Biochemist: The target is Immunity protein 22 from Bacilli: MKTDNTVSIWIGNFKNLTELENYIDLTYDDEGEIVVSDFFNDFKIDINDIDEDLIEKAVLPNETNDISIILRTASYEEQLLCKLNALESLTINKGNTVVLIYNYAYDGSVKSSDYLNFITSVDYR

The starting antibody Fv is: VH: QITLKESGPTLVKPTQTLTLTCTFSGFSKSINSVTVSWIRQPPGKALEWLASIYIADDKVNNPSLKSRLTVTKDTSKNQVVLTMTNMDPVDTATYYCARPSGSFSEGEGLAIWGQGTLVTVSS VL: DIQMTQSPSSLSTSVGDRVTITCRASQDIYDWLAWYQQKPGKAPKLLIYAASILQSGVASRFSGSGSGTDFTFTISSLQPEDVATYFCQQVFDFPLTFGQGTKLEIK

Predicted complex (target, then binder):
Amino acid sequence: MKTDNTVSIWIGNFKNLTELENYIDLTYDDEGEIVVSDFFNDFKIDINDIDEDLIEKAVLPNETNDISIILRTASYEEQLLCKLNALESLTINKGNTVVLIYNYAYDGSVKSSDYLNFITSVDYR
Amino acid sequence: QITLKESGPTLVKPTQTLTLTCTFSGFSKSINSVTVSWIRQPPGKALEWLASIYIADDKVNNPSLKSRLTVTKDTSKNQVVLTMTNMDPVDTATYYCARPSGSFSEGEGLAIWGQGTLVTVSS
Amino acid sequence: DIQMTQSPSSLSTSVGDRVTITCRASQDIYDWLAWYQQKPGKAPKLLIYAASILQSGVASRFSGSGSGTDFTFTISSLQPEDVATYFCQQVFDFPLTFGQGTKLEIK
Repeated sequence: MKTDNTVSIWIGNFKNLTELENYIDLTYDDEGEIVVSDFFNDFKIDINDIDEDLIEKAVLPNETNDISIILRTASYEEQLLCKLNALESLTINKGNTVVLIYNYAYDGSVKSSDYLNFITSVDYR
Repeated sequence: QITLKESGPTLVKPTQTLTLTCTFSGFSKSINSVTVSWIRQPPGKALEWLASIYIADDKVNNPSLKSRLTVTKDTSKNQVVLTMTNMDPVDTATYYCARPSGSFSEGEGLAIWGQGTLVTVSS
Repeated sequence: DIQMTQSPSSLSTSVGDRVTITCRASQDIYDWLAWYQQKPGKAPKLLIYAASILQSGVASRFSGSGSGTDFTFTISSLQPEDVATYFCQQVFDFPLTFGQGTKLEIK
């Protein structure tokens, strides 16, 4: 659901940024039609509900279960950590990969794929 | 091939406002999707980070210069603009724009730099 | 603010020699450190990020190591084109800060 001032967060594991990009990035075929990536298919996300310019992603060199390290230098880092640290029950598995979609509230209908787990949506501003 | 280029005045008088523009070329995505950092280097001295602008219009300024700095994106021109008020001779430096190779993490370092522009502040 | 202290400030050595430059952070920055090369009149060039990961297209004679507060940059066999100033940068916390640089020359 397109939702101003909300960010949806996934955490998981990839070998490197190129493999993450291959999983997520929208491309166009020879006829100019959009090719929906495996990420959007796996999580059943309607691409009309997102702004692809507001997808932020990184692959860290090492795994961690520390949300403050995974989100280091993300857009709105301080605000996100404030909101996430207020969630008493939030725990994350070790991962090296984070995906954020700003202005989008994922409904949580699919909790995980082979690569990523949906964590939560929070207001970033 | 993505390139960045700084443009603006090369000579500024004390107290004037400096406006520098970073122009993207060879880039197929909107500049809304990129992080840009402004960095300066006084002649013969260390590099100093000034400010960064992230996606969704998030901005962080160096606290030592916070009130003097404004950074904005102009998507219609593929430009990022730095404004720095109340210039002083100590602000004489080469000014660079730069970006990481990834979408948000400066943990990957600044992989793509403009050529830099020397700004001299003198009466 | 996190201070980055480089050592040495300058170094003169011979082609083929091993070069070692160190960078010390004033607090734990984990592995959130980059190394840059800057030639006169040019912008910095990223060589290494995450303390030890070689940037795409950078020669394998360059390497980095360390974590926490103590970091090392190494050129295994100095080449003539490696004459430059080298900088470290921490990217762990704002303000992002650079070392003062190490000027490398050939005897």

Structural biologist: Every structure and binding effect here is a computed estimate, presumably reasonable but not measured.

Biochemist: Numbering each chain sequentially, how does heavy-chain S105T affect the thermodynamic favourability of binding?

Structural biologist: It is predicted to be essentially unaffected. This CDR-H3 serine only grazes target R72 and T73, and threonine finds no lasting contact. The starting design remains the template, our best so far.

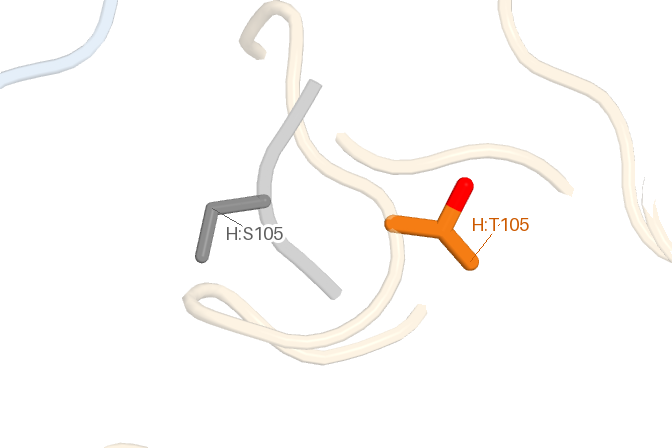
Heavy-chain S105T is overlaid on the new pose, old side chain gray and new orange, with no target residue (blue elsewhere) close enough to draw. Each close-up shows one of several predicted models, with close polar atoms joined by dashes; a bond that most other predictions lack is treated as absent in the text.

Biochemist: Evaluate the effect on affinity of heavy-chain S33R with G102A.

Structural biologist: No discernible effect is predicted. In CDR-H1, arginine keeps serine's contact with target D53 and adds salt bridges to E52 and D53, while the CDR-H3 alanine just reaches target L17. The cost of desolvating the charges may offset the bridges. Neither edit is kept.

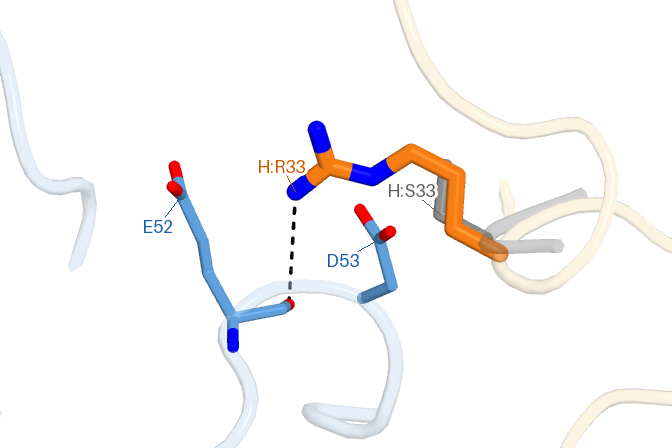
Heavy-chain S33R is shown with target E52 and D53.

Biochemist: Can heavy-chain I55L with F104Y be regarded as beneficial?

Structural biologist: No, the pair is predicted to be inconsequential. The CDR-H2 leucine retains target L54, E56 and S75 but loses Y102. The CDR-H3 tyrosine keeps target E56, K57 and A58, adds T73, A74 and V98, and hydrogen-bonds to the I70 backbone. Gains and losses may cancel, and the template stands.

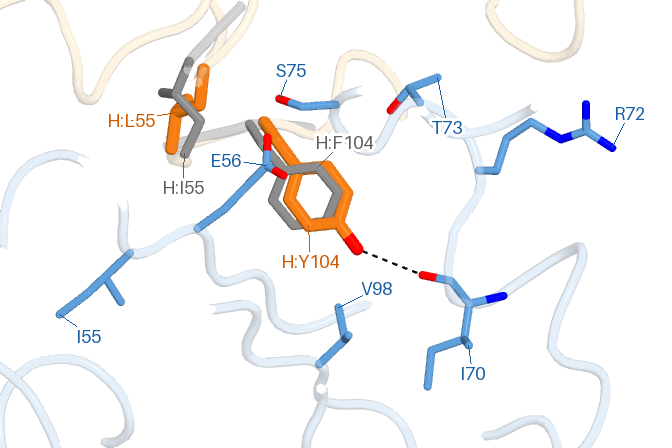
Heavy-chain I55L and F104Y are shown with target residues including E56, I70, S75 and V98.

Biochemist: Does heavy-chain E108D with light-chain I53L gain or lose affinity?

Structural biologist: Neither; modelled affinity is conserved. The glutamate only skims target L17, and neither the aspartate nor either light-chain residue has a steady partner, so little is at stake. Both edits are dropped.

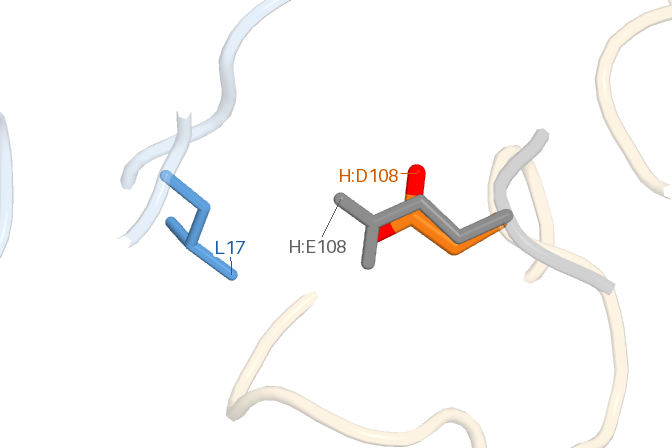
Heavy-chain E108D is shown with target L17.

Biochemist: Report the expected outcome of heavy-chain Y54F with light-chain D31N.

Structural biologist: Binding is likely improved. The CDR-H2 ring still rests against target S75 without its hydroxyl. The CDR-L1 asparagine preserves the hydrogen bond to target N62 and adds contact with P61, while light-chain F94 now meets target T73. Shedding a hydroxyl or a charge may ease burial, but neither edit can be credited alone. Both enter the template.

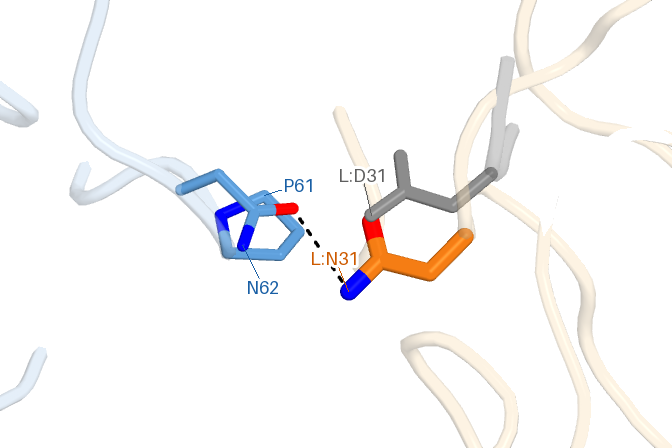
Light-chain D31N is shown with target P61 and N62.

Biochemist: How does heavy-chain E108N with light-chain F92L affect the favourability of binding?

Structural biologist: It is predicted to go down. In CDR-L3, phenylalanine spans target I69 and R72, whereas leucine reaches only R72. The asparagine gives up a faint contact with target L17. Losing the ring seems the likelier cause, though this variant doesn't isolate it.

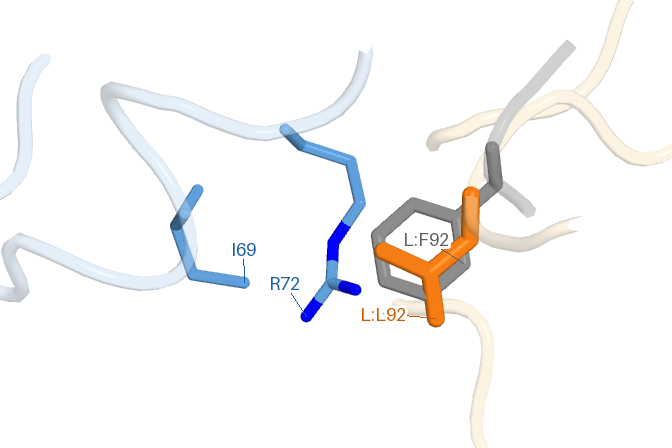
Light-chain F92L is shown with target I69 and R72.

Biochemist: Evaluate light-chain F92Q alone.

Structural biologist: Predicted affinity decreases. Glutamine makes a backbone hydrogen bond to target R72 but loses the ring's packing against I69 and R72. Light-chain Y30 also leaves target I69, and heavy-chain A56 leaves target Y124 and R125. Despite gains elsewhere, a polar side chain seems a poor substitute here.

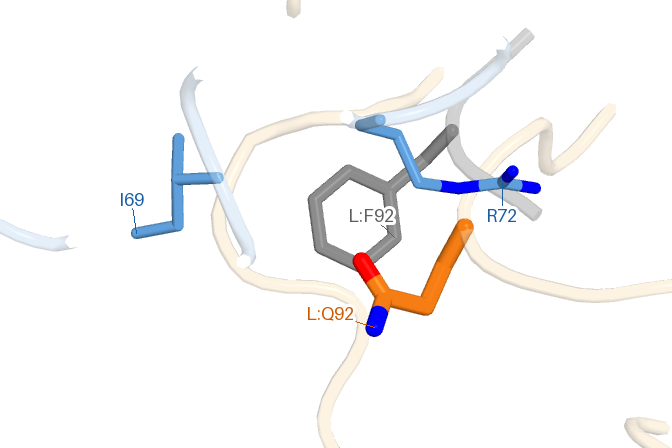
Light-chain F92Q is shown with target I69 and R72.

Biochemist: Is heavy-chain K29R beneficial for engaging the target?

Structural biologist: No, it is computed to be inconsequential. In CDR-H1, arginine turns a glancing contact with target E52 into a salt bridge, but heavy-chain N32 loses target D53. That may be an even trade, and lysine stays.

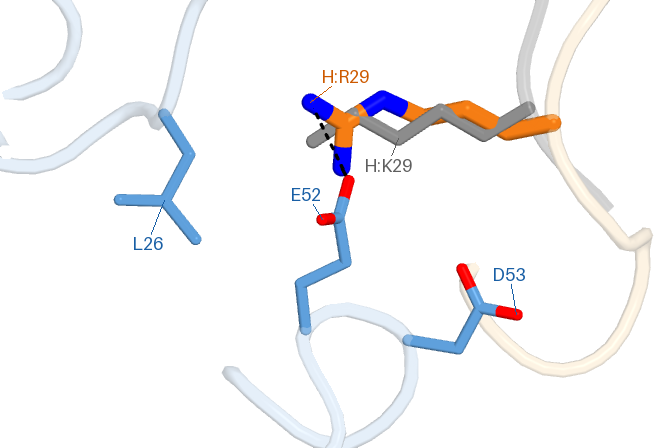
Heavy-chain K29R is shown with target L26, E52 and D53.

Biochemist: Does the light-chain A50I variant gain or lose affinity?

Structural biologist: It loses predicted affinity. Both CDR-L2 residues lie against target P61, so the added bulk finds no new partner. Light-chain F92 gains a backbone hydrogen bond to target R72, while light-chain F94 loses target T73. Crowding is possible, but the contacts don't settle it.

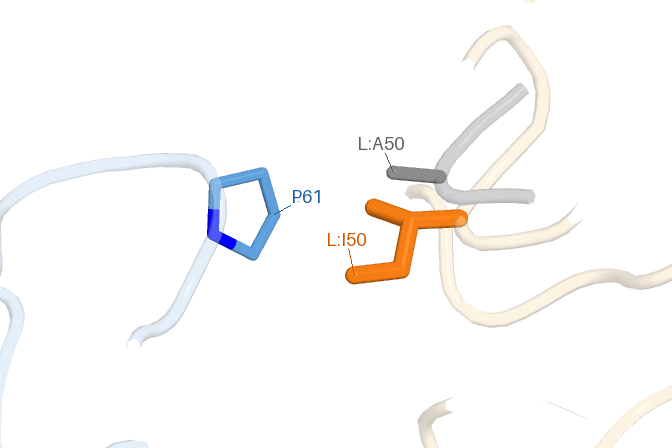
Light-chain A50I is shown with target P61.

Biochemist: What is the expected outcome of heavy-chain E106L?

Structural biologist: Binding is likely improved. This CDR-H3 glutamate touches target A58, whereas leucine settles against T73 and makes a backbone hydrogen bond to it. Heavy-chain F104 now reaches target V98 and L100, and light-chain F92 gains a backbone bond to target R72. A nonpolar residue may seat the loop better. It joins the template.

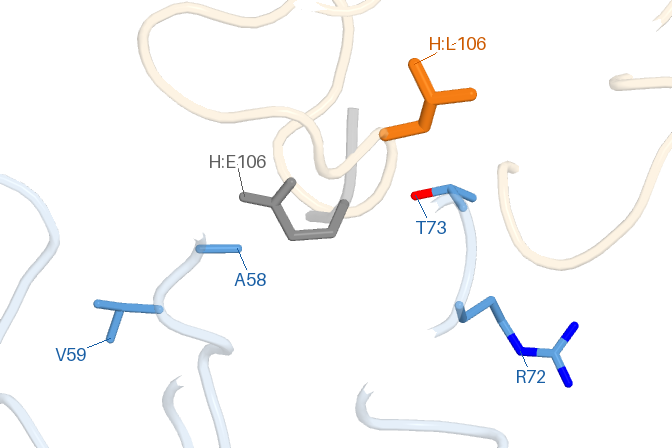
Heavy-chain E106L is shown with target A58, V59, R72 and T73.

Biochemist: How does light-chain F92Y affect the favourability of binding?

Structural biologist: It goes down in the prediction. Tyrosine keeps the contacts with target R72, adds a hydrogen bond to it and touches I69, so local contacts don't explain the decline. Heavy-chain F104 does lose target V98 and L100, which might reflect a shifted fit.

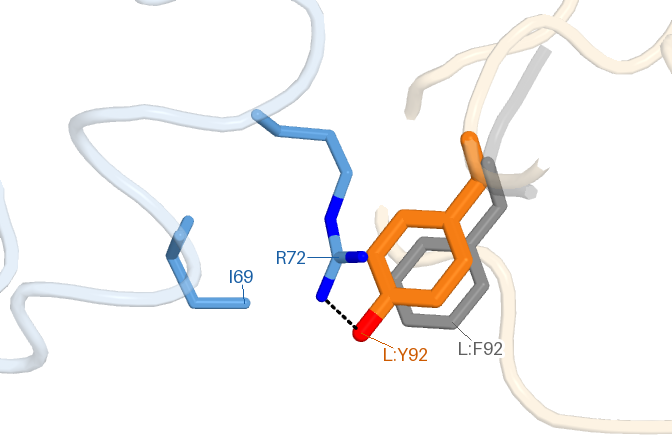
Light-chain F92Y is shown with target I69 and R72.

Biochemist: Evaluate the effect of light-chain F92E.

Structural biologist: Predicted affinity decreases sharply. A salt bridge to target R72 replaces both the packing and the backbone hydrogen bond, and heavy-chain F104 loses target L100. Pairing charges apparently cannot replace a ring lying against that arginine.

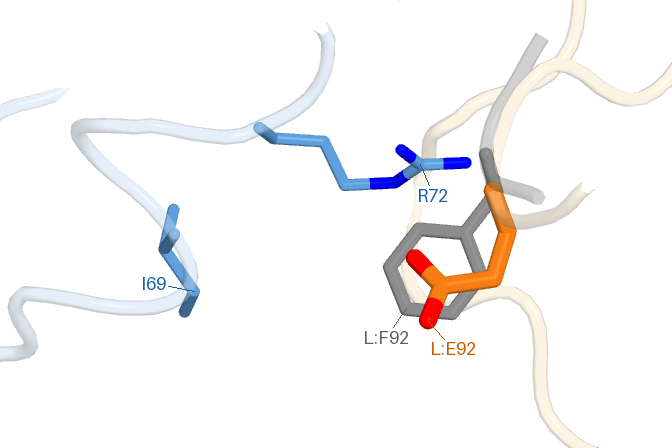
Light-chain F92E is shown with target I69 and R72.

Biochemist: Can heavy-chain D57F be regarded as beneficial?

Structural biologist: No, it is predicted to be strongly detrimental. The aspartate only brushes target Y76 and R125, and phenylalanine only Y76. Yet heavy-chain A56 loses target Y124 and R125, and heavy-chain D58 loses a backbone hydrogen bond to target Y76. The aspartate may hold CDR-H2 in shape for its neighbours.

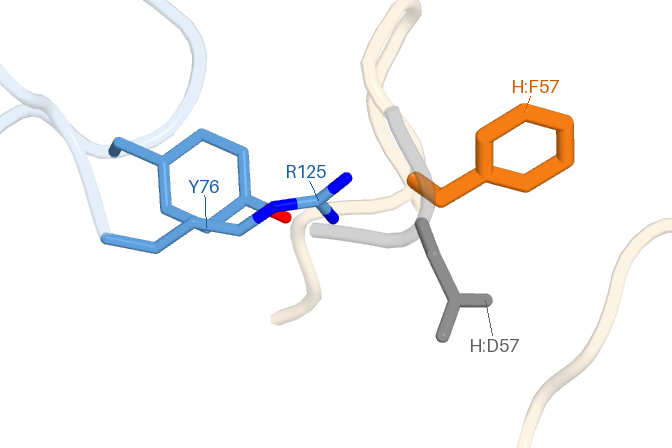
Heavy-chain D57F is shown with target Y76 and R125.

Biochemist: Does heavy-chain D57I with D58R gain or lose affinity?

Structural biologist: It loses a great deal of modelled affinity. Isoleucine leans on target Y76, while arginine trades aspartate's bonds with Y76 for bonds to the target backbone at A74 and S75. Heavy-chain A56 again loses target Y124 and R125, consistent with a disturbed loop, though either edit could contribute.

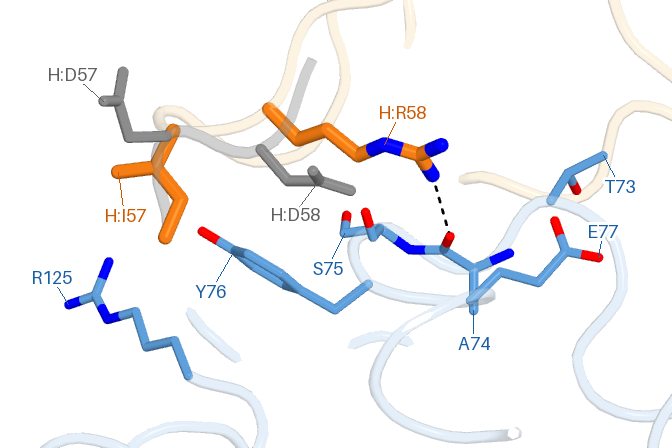
Heavy-chain D57I and D58R are shown with target residues including A74, S75, Y76 and R125.

Biochemist: Report the expected outcome of heavy-chain D58A.

Structural biologist: Binding is likely impaired. Alanine still touches target S75 and Y76, but the hydrogen bonds to Y76 disappear, and heavy-chain F104 loses target L100. The carboxylate probably matters as an acceptor for the target backbone. The template keeps both CDR-H2 aspartates.

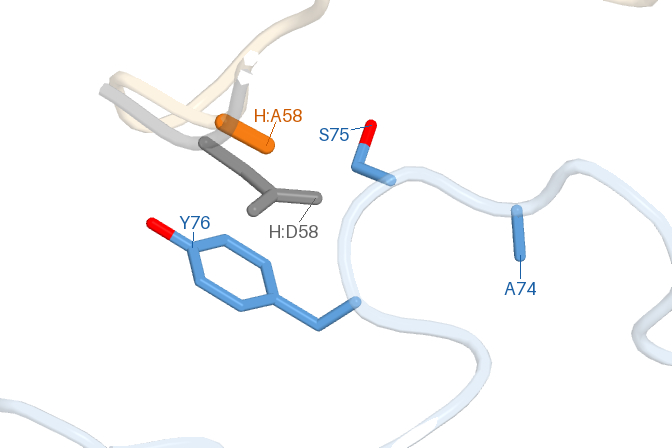
Heavy-chain D58A is shown with target A74, S75 and Y76.

Biochemist: How does heavy-chain G107V affect the favourability of binding?

Structural biologist: It is predicted to go up. Glycine has no stable partner, whereas valine meets the ring of target P61. It plausibly buries more nonpolar surface and may also stiffen CDR-H3. This edit is carried forward.

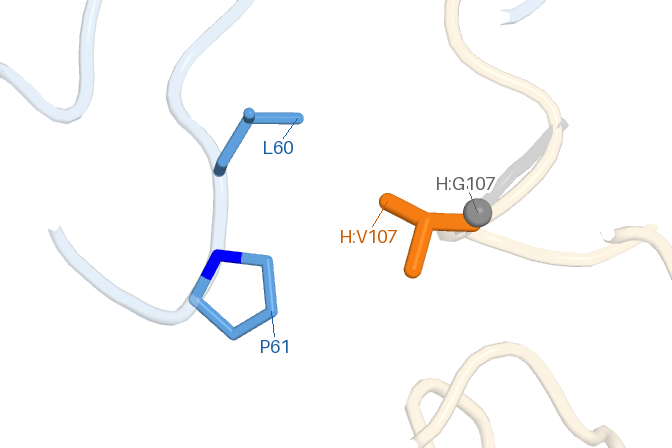
Heavy-chain G107V is shown with target L60 and P61.

Biochemist: Evaluate heavy-chain F104W with light-chain I53D.

Structural biologist: Computed affinity decreases. Tryptophan keeps most of phenylalanine's partners and hydrogen-bonds to the target K57 backbone, but loses L100. The aspartate gives up a slight contact with target P61, and light-chain F94 loses target T73. The edits' effects can't be separated, and neither is kept.

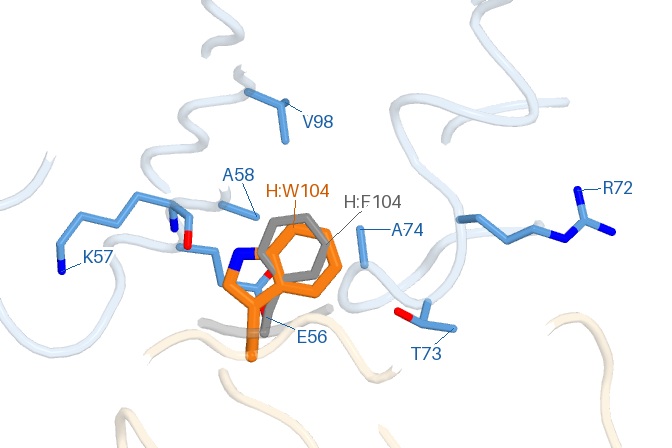
Heavy-chain F104W is shown with target residues including E56, K57, A58, T73 and V98.

Biochemist: Which design is best overall?

Structural biologist: The one with heavy-chain Y54F, E106L and G107V plus light-chain D31N. It is predicted to bind far better than the start, with a confidently modelled interface: VH: QITLKESGPTLVKPTQTLTLTCTFSGFSKSINSVTVSWIRQPPGKALEWLASIFIADDKVNNPSLKSRLTVTKDTSKNQVVLTMTNMDPVDTATYYCARPSGSFSLVEGLAIWGQGTLVTVSS VL: DIQMTQSPSSLSTSVGDRVTITCRASQDIYNWLAWYQQKPGKAPKLLIYAASILQSGVASRFSGSGSGTDFTFTISSLQPEDVATYFCQQVFDFPLTFGQGTKLEIK

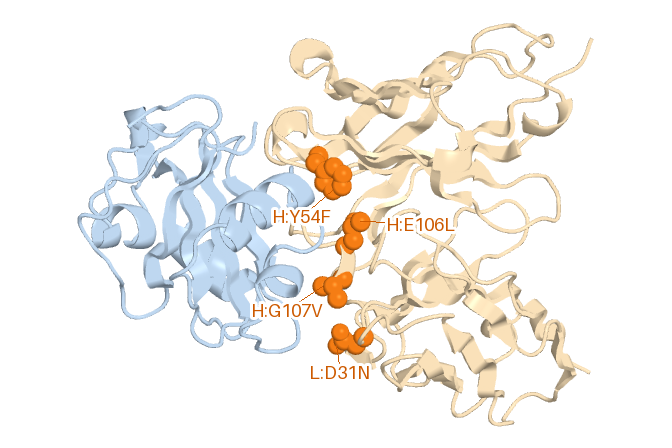
The final complex shows the target in pale blue, the binder in pale orange and the changed side chains as orange spheres.

Biochemist: What does this target want from a binder?

Structural biologist: The predictions favour nonpolar side chains in CDR-H3: heavy-chain F104 reaching target V98 and L100, heavy-chain L106 against target T73, and heavy-chain V107 against target P61. In CDR-H2, they favour heavy-chain F54, I55 and A56 around target S75 and Y76, with heavy-chain D58 supplying hydrogen bonds and D57 apparently supporting the loop. Small polar CDR-H1 residues suffice at target D53.

They also favour surrounding target R72 with aromatic light-chain W32 and F92 and acidic D93, and placing small light-chain A50 and neutral N31 by target P61 and N62.

They argue against replacing light-chain F92, even with tyrosine, removing either CDR-H2 aspartate, or adding bulk at light-chain A50. Extra salt bridges bring no predicted gain in the variants that introduce them directly.